# Reading an antibody interface on a DUF302 protein

The surface covered by this binder is mostly β-strand, with adjoining loops, and it mixes acidic side chains with hydrophobic ones. It belongs to a DUF302 domain-containing protein from Caldilineaceae.

The target sequence, possibly a single domain of that protein: MDVASFIEETLLGLAGIPQIVDSMVNVEGPVADGFGFVDDALYLRFYFNERTGTTAFALIQSDERVWGIDCDNRRGWHLHPVDAAQRHEPSDPKTIGEIMGLIAAALEAIVSSAS

The starting binder, an antibody Fv: VH: QVQLQESGPGLVAPSQSLSITCTVSGFSLTRYTVNWVRQPPGKGLEWLGMISSKGSTAYNSALKSRLSISKDNSKSQVFLKMNSLHTDDTARYYCARLGLTNKNYWGQGTTVTVSS VL: DIVLTQSPASLSASVGETVTITCRASGNIGGRLAWYQQKQGKSPQLLVYYANRLADGVPSRFSGSGSGTQYSLKINSLQPDDFGSYYCQHRDKGYTFGGGTKLEIK

Co-folded model of the target and the binder:
């Protein structure tokens, strides 16, 4: 997967998440990073490096990670669940579409518990 | 609408402590981080520190030993304390809700003069 | 720790001119840079965020650009109301401001 494909699939996925109302992407060489905002206190951060395959998605609430899924060359895919975001659970490889589904579910859980 | 307003002592003697209160409205301190920034007369902006929605703090490393930030969520107030004042601490002190988006809110600031 | 170096420290220009202010970061900041305008005796006001997005109500004669470590704020057709100080800002664990640029209109 290259940076262009990562960005296209990620932005398409974010457009399908009703709570996400804005996004920002920065591309520098082999790296894409950016944000998908629910509001300025709750947002998704994402990162992709096509050279290394490093991939990360994190939901941030009030400057703290409350959910995440990432992959790197040392540990492979792993999950930081909503109820235990500090926990480091191994995970099977995920497509961007599957990750978008996980993000939508995590956002639903976070928004429901805040009410 | 979002508002922040600083209230401080105006004049403080060297070696004493400074206390400033930031009163916020239009948003909850349980959802948003508040930042403190100062500006000496004729000089640039200097970030002092912040307190997160959950009460975690971070400080400018050069000033960390003298700074303490706390809050009272029920009163919508954030507190800045600075110990061991020097005349170089004379500045306008701001509280602000800053972020990554176009939503950025500053108080009007309060001037503190440290005079021997 | 990221350091932001603004240039120039001061600048004089005439109404109608185009000016450019630069901000150099000591490391790659990925476009997470904002520009503020500050009028004498007033609080800073956001002009640009995320390197090149204009804040609400900012005239289109202002524009931001840059990537990596090099960033610029451009003001086309300078107006009398544009004089004041300009600051770049980056966020990491905390916030960092550039040293500022004072824009004086001849």
């Amino acid at each position: 997967m290259d940076v262009a494909s990562f960005i296209e699939e990620t932005l398409l996925g974010l457009a399908g998440i009703p709570q996400i109302v804005d996004s920002m992407v920065n591309v520098e060489g082999p790296v894409a990073d950016g944000f998908g905002f629910v509001d300025d206190a709750l947002y998704l951060r994402f990162y992709f490096n096509e050279r290394t395959g490093t991939t990360a998605f994190a939901l941030i609430q009030s400057d703290e990670r409350v959910w995440g899924i990432d992959c790197d060359n040392r540990r492979g895919w792993h999950l930081h669940p909503v109820d235990a975001a500090q926990r480091h659970e191994p995970s099977d490889p995920k497509t961007i579409g599957e990750i978008m589904g996980l993000i939508a579910a995590a956002l639903e859980a976070i928004v429901s518990s805040a009410s | 609408q979002v508002q922040l307003q600083e209230s401080g002592p105006g004049l403080v003697a060297p070696s004493q402590s400074l206390s400033i209160t930031c009163t916020v409205s239009g948003f909850s301190l349980t959802r948003y981080t508040v930042n403190w920034v100062r500006q000496p007369p004729g000089k640039g902006l200097e970030w002092l520190g912040m307190i997160s929605s959950k009460g975690s703090t971070a400080y400018n490393s050069a000033l960390k030993s003298r700074l303490s930030i706390s809050k009272d969520n029920s009163k919508s107030q954030v507190f800045l304390k600075m110990n061991s004042l020097h005349t170089d601490d004379t500045a306008r002190y701001y509280c602000a809700r800053l972020g990554l988006t176009n939503k950025n809110y500053w108080g009007q600031g309060t001037t503190v003069t440290v005079s021997s | 720790d990221i350091v932001l170096t603004q240039s120039p420290a001061s600048l004089s220009a005439s109404v109608g001119e185009t000016v450019t202010i630069t901000c150099r970061a000591s490391g790659n900041i990925g476009g997470r840079l904002a520009w503020y305008q500050q009028k004498q005796g007033k609080s800073p006001q956001l002009l640009v965020y995320y390197a090149n997005r204009l804040a609400d109500g900012v005239p289109s004669r202002f524009s931001g650009s840059g990537s990596g470590t090099q960033y610029s704020l451009k003001i086309n057709s300078l107006q009398p109301d544009d004089f004041g100080s300009y600051y770049c800002q980056h966020r990491d664990k905390g916030y960092t401001f550039g040293g500022g640029t004072k824009l004086e209109i001849k």

Binder residues carry VH or VL and are numbered sequentially along each chain; residues without a prefix are the target's. All structures and binding changes here are computed predictions, not experimental observations. Each candidate is compared with the parent sequence, the best design so far.

## VL G31→N

Where does VL G31→N belong: stronger binder, weaker binder or no change?

Result: essentially no predicted change. In CDR-L1, glycine only grazes N26, while asparagine rests against it. The added contact brings no evident gain, so the parent sequence stays.

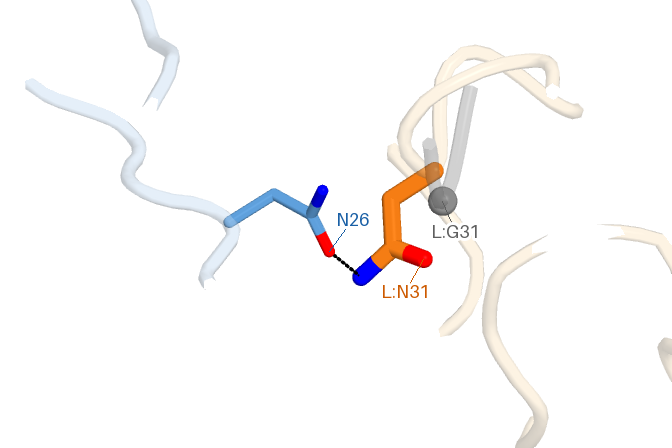
VL G31→N beside N26, with the old residue gray, the new one orange and the target blue. Each close-up shows one of several predicted models, with close polar atoms joined by dashes; some don't hold up in repeat predictions, and the text doesn't count them.

## VH S52→L + VH G99→S

Does VH S52→L + VH G99→S make a better binder?

Result: yes, a far better one is predicted. In CDR-H2, serine hardly reaches S62 and E64, whereas leucine packs against D63 and E64. In CDR-H3, the new serine meets D40, where glycine has no steady contact. Both may fill gaps, but neither can be credited alone. Both are carried forward.

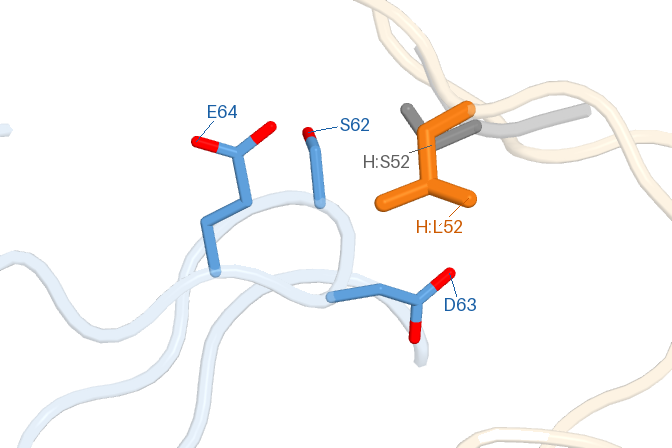
VH S52→L with S62, D63 and E64.

## VL Y50→W + VL R53→E

Would VL Y50→W + VL R53→E be preferred for engaging the target?

Result: no, the parent sequence is predicted to bind far better. In CDR-L2, the tyrosine lies against M24, V25 and F35. The arginine forms a salt bridge with D22, hydrogen-bonds to the S23 backbone and touches M24. The candidate cannot be placed reliably. Glutamate may be repelled by D22, and tryptophan may be too bulky.

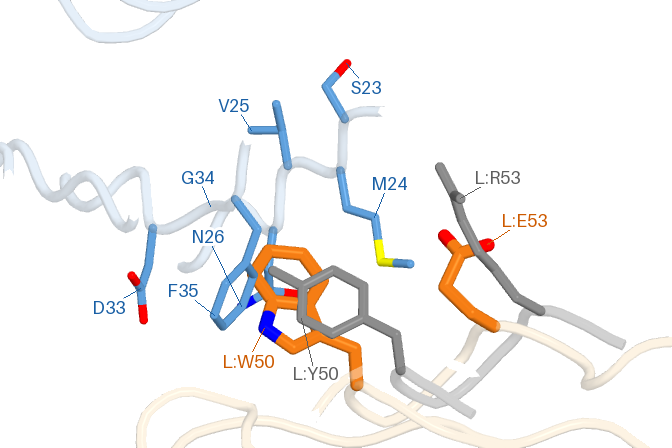
VL Y50→W + VL R53→E among residues including S23, M24, V25 and F35.

## VH Y32→S

Would you expect VH Y32→S to destabilise the complex?

Result: yes, severe destabilisation is predicted. This CDR-H1 tyrosine hydrogen-bonds to D40 and leans on A41. With serine, the binding arrangement becomes uncertain; a hydroxyl on so short a side chain probably cannot replace the ring.

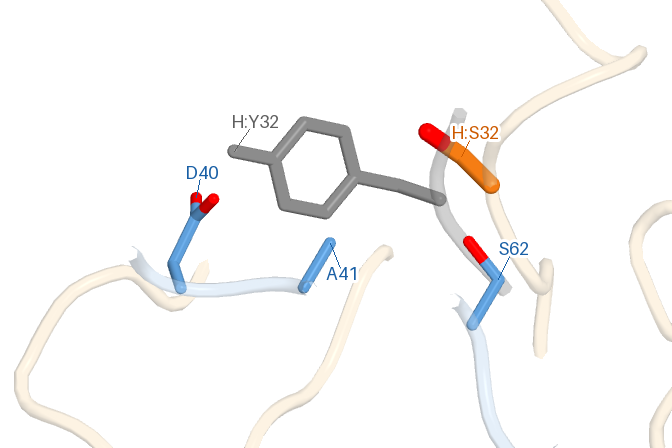
VH Y32→S with D40, A41 and S62.

## VH Y32→I + VL R32→Y

Is VH Y32→I + VL R32→Y bad news for binding?

Result: yes, predicted binding suffers greatly. The ring beside D40 and A41 goes, as does the CDR-L1 arginine that pairs with D33 and lies on F35. Removing its positive charge near R45 evidently does not compensate. No dependable structure emerges, and either substitution could be responsible.

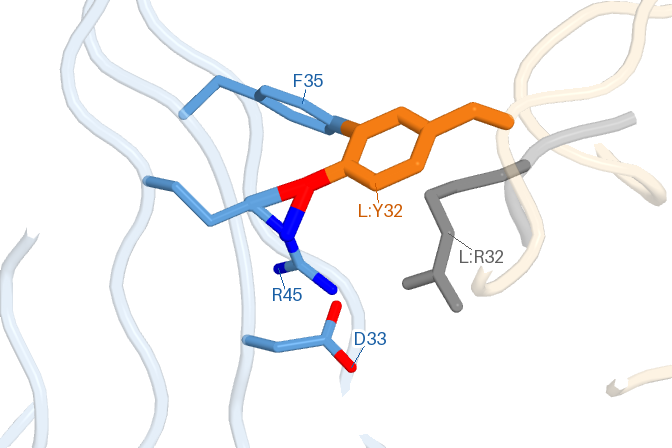
VL R32→Y with D33, F35 and R45.

## VH Y32→H

Stronger, weaker or unchanged: how would you sort VH Y32→H?

Result: predicted binding is about unchanged, and tyrosine stays. Histidine loses the D40 hydrogen bond and only brushes D40, A41 and S62. Since it is tolerated and serine is not, a flat ring may matter more than that bond.

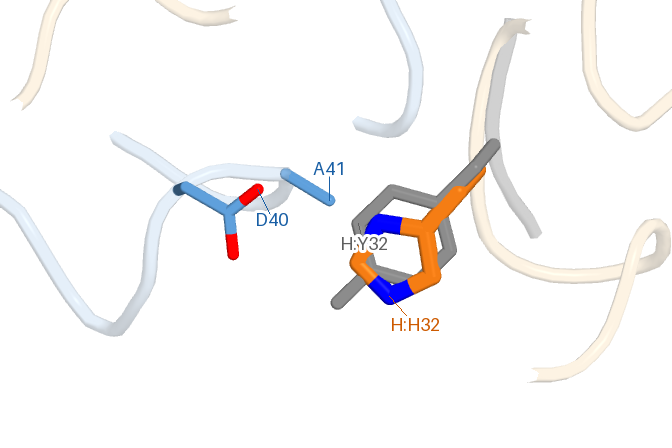
VH Y32→H with D40 and A41.

## VH S53→R

Is the VH S53→R version a better binder than the parent sequence?

Result: no, it is predicted to be far poorer. The CDR-H2 serine only skims S62, while arginine hydrogen-bonds to Q61 and packs against Q61 and S62. VH T33 gains a bond to the S62 backbone, and VL Y50 loses V25. These contacts, mostly gains, do not explain so large a decline.

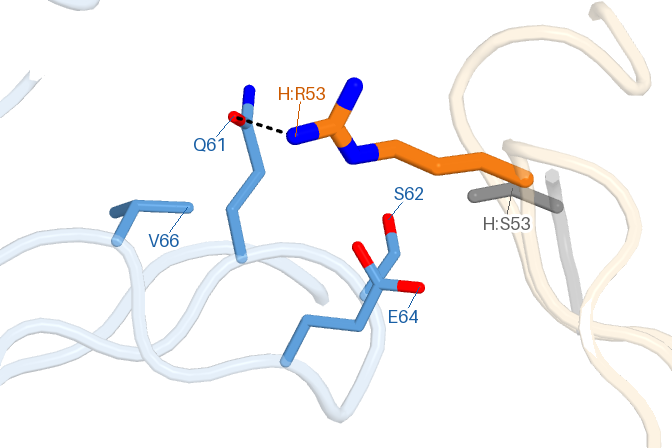
VH S53→R with Q61, S62, E64 and V66.

## VH L100→A

Would you choose VH L100→A over the parent sequence?

Result: no, the parent sequence is expected to bind much better. This CDR-H3 leucine sits on an aromatic patch of F35, F37 and Y43. Alanine yields no trustworthy placement, and is probably too small to bury that surface.

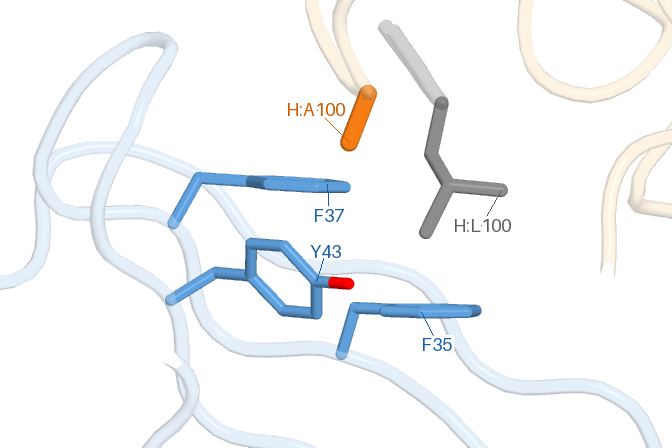
VH L100→A with F35, F37 and Y43.

## VH Y32→I + VH S53→D

Should VH Y32→I + VH S53→D make the complex less stable?

Result: yes, computed stability falls sharply. The ring at D40 and A41 and the serine near S62 are both replaced, and the new contacts are uncertain. Isoleucine lacks a ring, and aspartate brings negative charge toward an acidic region, so either could contribute.

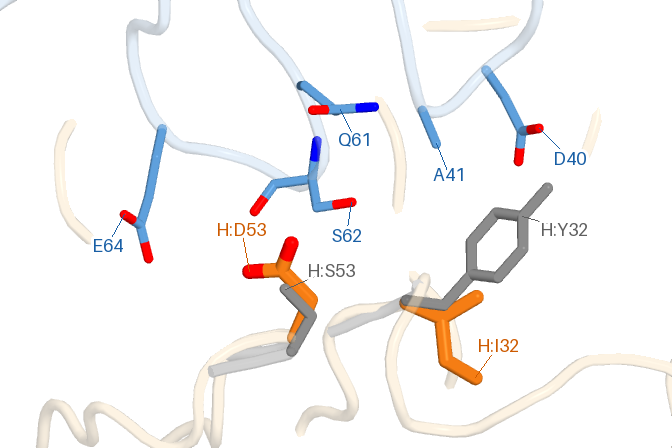
VH Y32→I + VH S53→D laid onto the parent sequence's pose, with D40, A41, Q61, S62 and E64.

## VL Y50→I

Does VL Y50→I spell trouble for binding?

Result: yes, modelled binding suffers badly. Isoleucine keeps M24 and reaches F37, but gives up V25 and F35. Meanwhile VH L100 loses F37, and VL Y49 and VL R53 both lose M24. The tyrosine seems to support its neighbours' packing as well as its own.

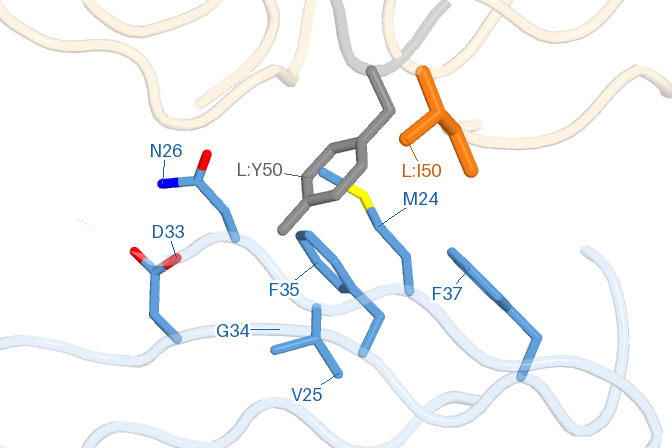
VL Y50→I among residues including M24, V25, F35 and F37.

## VH R31→Y

Which bin takes VH R31→Y: stronger, weaker or no change?

Result: stronger, by prediction. The CDR-H1 arginine has a salt bridge to D39, contact with A41 and a backbone hydrogen bond to S62. Tyrosine hydrogen-bonds to D39, lies against D39, A41 and Q61, and bonds to Q61 through its backbone. VH T33 also gains hydrogen bonds to S62. A closer fit apparently outweighs the charge pair, and tyrosine joins the parent sequence.

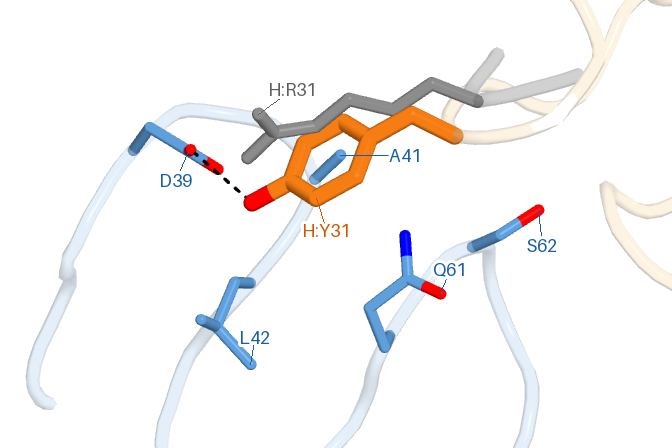
VH R31→Y with D39, A41, L42, Q61 and S62.

## VH Y31→K + VL R53→K

Does VH Y31→K + VL R53→K improve on the parent sequence?

Result: no, it is a poorer predicted binder. VH K31 trades the contacts with D39, A41 and Q61 for a backbone bond to S62, and VH T33 loses its S62 bonds. VL K53 keeps M24 but not D22 or S23. Positive charge alone does not secure a salt bridge at either site, though the two effects cannot be separated.

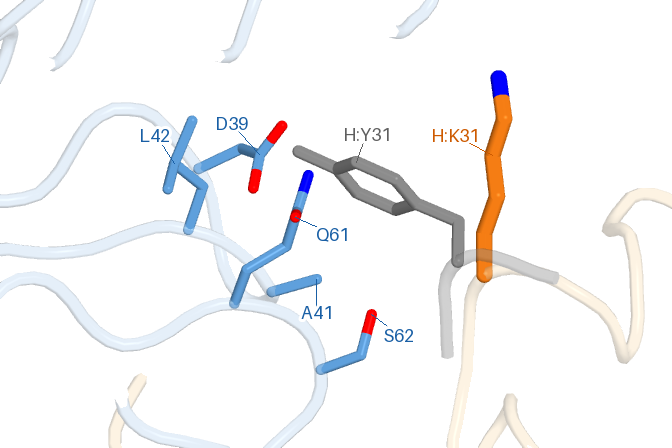
VH Y31→K with D39, A41, L42, Q61 and S62.

## VH Y31→R + VH T33→D

Would VH Y31→R + VH T33→D be the preferred partner for the target?

Result: no, the parent sequence has far better computed binding. Arginine regains the D39 salt bridge but forfeits tyrosine's packing. In the same loop, threonine engages S62 and D63, whereas aspartate bonds only to S62, perhaps repelled by D63. VH K54 gains a salt bridge to E64, but VH L52 leaves D63 and E64, and VL R32 loses its bridge to target D33. The reversion to arginine probably accounts for some of the decline.

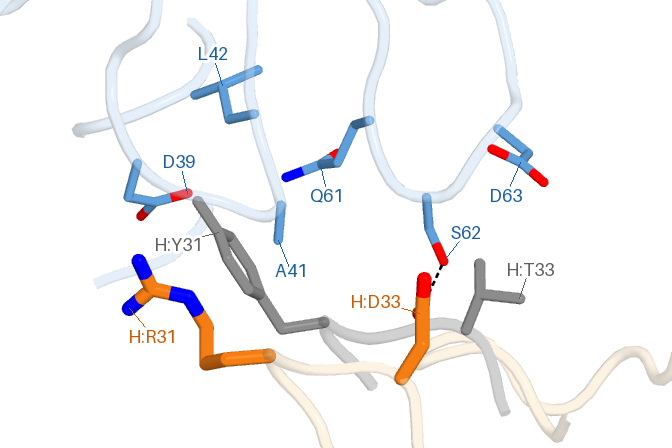
VH Y31→R + VH T33→D among residues including D39, Q61, S62 and D63.

## VL R91→K

Do you expect VL R91→K to destabilise the complex?

Result: no, it is predicted to stabilise it, and the lysine is carried forward. This CDR-L3 position keeps its salt bridge with D63 but loses a hydrogen bond to Y43, while VH L52 loses E64. The contacts leave the gain unexplained.

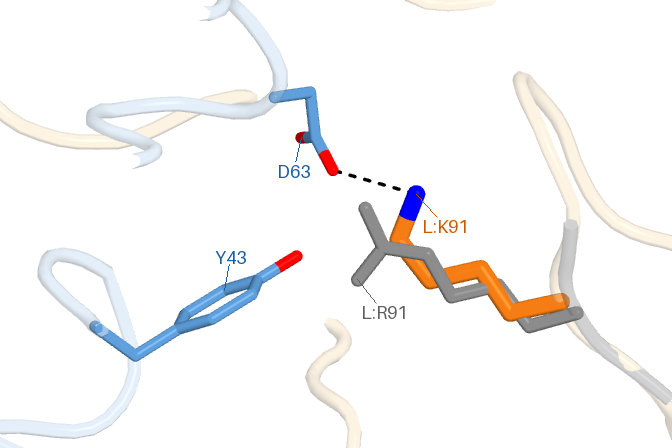
VL R91→K with Y43 and D63.

## VL Y49→N

Is VL Y49→N bad news?

Result: yes, predicted binding suffers. This framework tyrosine rests on M24, while asparagine makes no lasting contact. VH L52 recovers E64, but VH T33 stops packing against D63 and VL Y50 loses V25. Poorer cover of the hydrophobic methionine is a plausible cause.

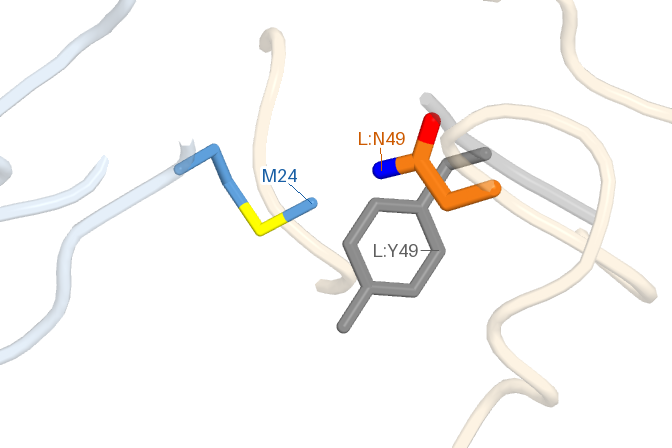
VL Y49→N with M24.

## VL R53→Y

Is VL R53→Y stronger, weaker or no different?

Result: weaker, as modelled. Tyrosine keeps M24 but loses the D22 salt bridge and the S23 backbone bond. New contacts from VL G30 to N26, and from VL Y50 to N26 and D33, apparently cannot repay that loss.

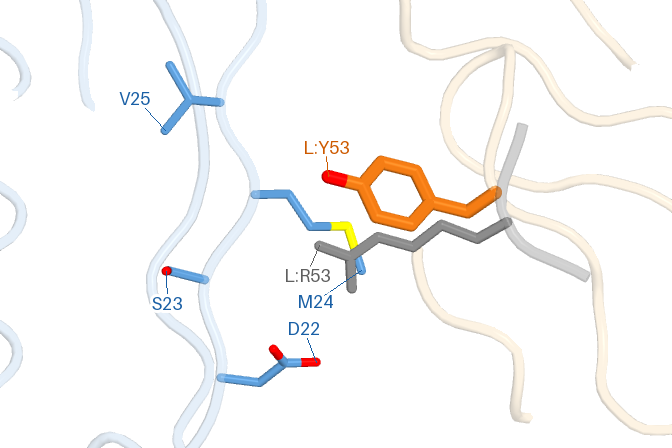
VL R53→Y with D22, S23, M24 and V25.

## What this target wants

The best design carries VH R31→Y + VH S52→L + VH G99→S + VL R91→K. Its interface is modelled with confidence, and it is predicted to bind far better than the start.

Its sequence: VH: QVQLQESGPGLVAPSQSLSITCTVSGFSLTYYTVNWVRQPPGKGLEWLGMILSKGSTAYNSALKSRLSISKDNSKSQVFLKMNSLHTDDTARYYCARLSLTNKNYWGQGTTVTVSS VL: DIVLTQSPASLSASVGETVTITCRASGNIGGRLAWYQQKQGKSPQLLVYYANRLADGVPSRFSGSGSGTQYSLKINSLQPDDFGSYYCQHKDKGYTFGGGTKLEIK

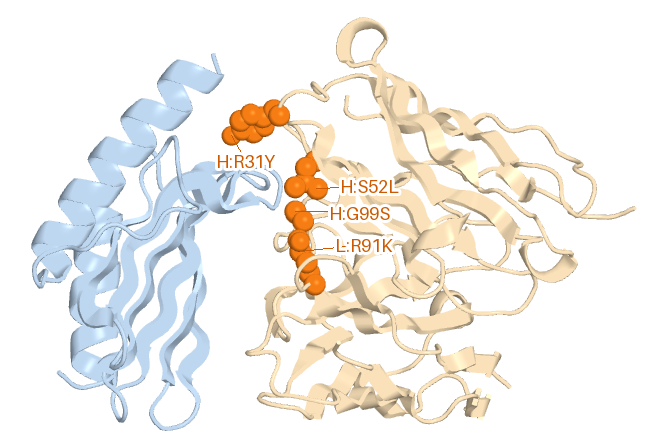
The final complex, with the target pale blue, the binder pale orange and side chains that differ from the start as orange spheres.

On the hydrophobic strands, the predictions favor substantial side chains: leucine at VH 100 over F35, F37 and Y43, and tyrosines at VL 49 and VL 50 around M24. Beside D39 to A41 they favor rings, with tyrosine at VH 31 and tyrosine or histidine at VH 32. Near S62 they favor small, neutral VH T33 and VH S53, while VH L52 and VH S99 are supported only as a pair.

Positive charge is favored at particular sites: arginine at VL 53 for D22, and lysine at VL 91 for D63. VL R32 and VH R97 also keep salt bridges to D33 and D40, though neither is tested alone. The predictions discourage shrinking the hydrophobic contacts, placing arginine at VH 53 and, on the evidence of paired substitutions only, adding acids against this already acidic surface.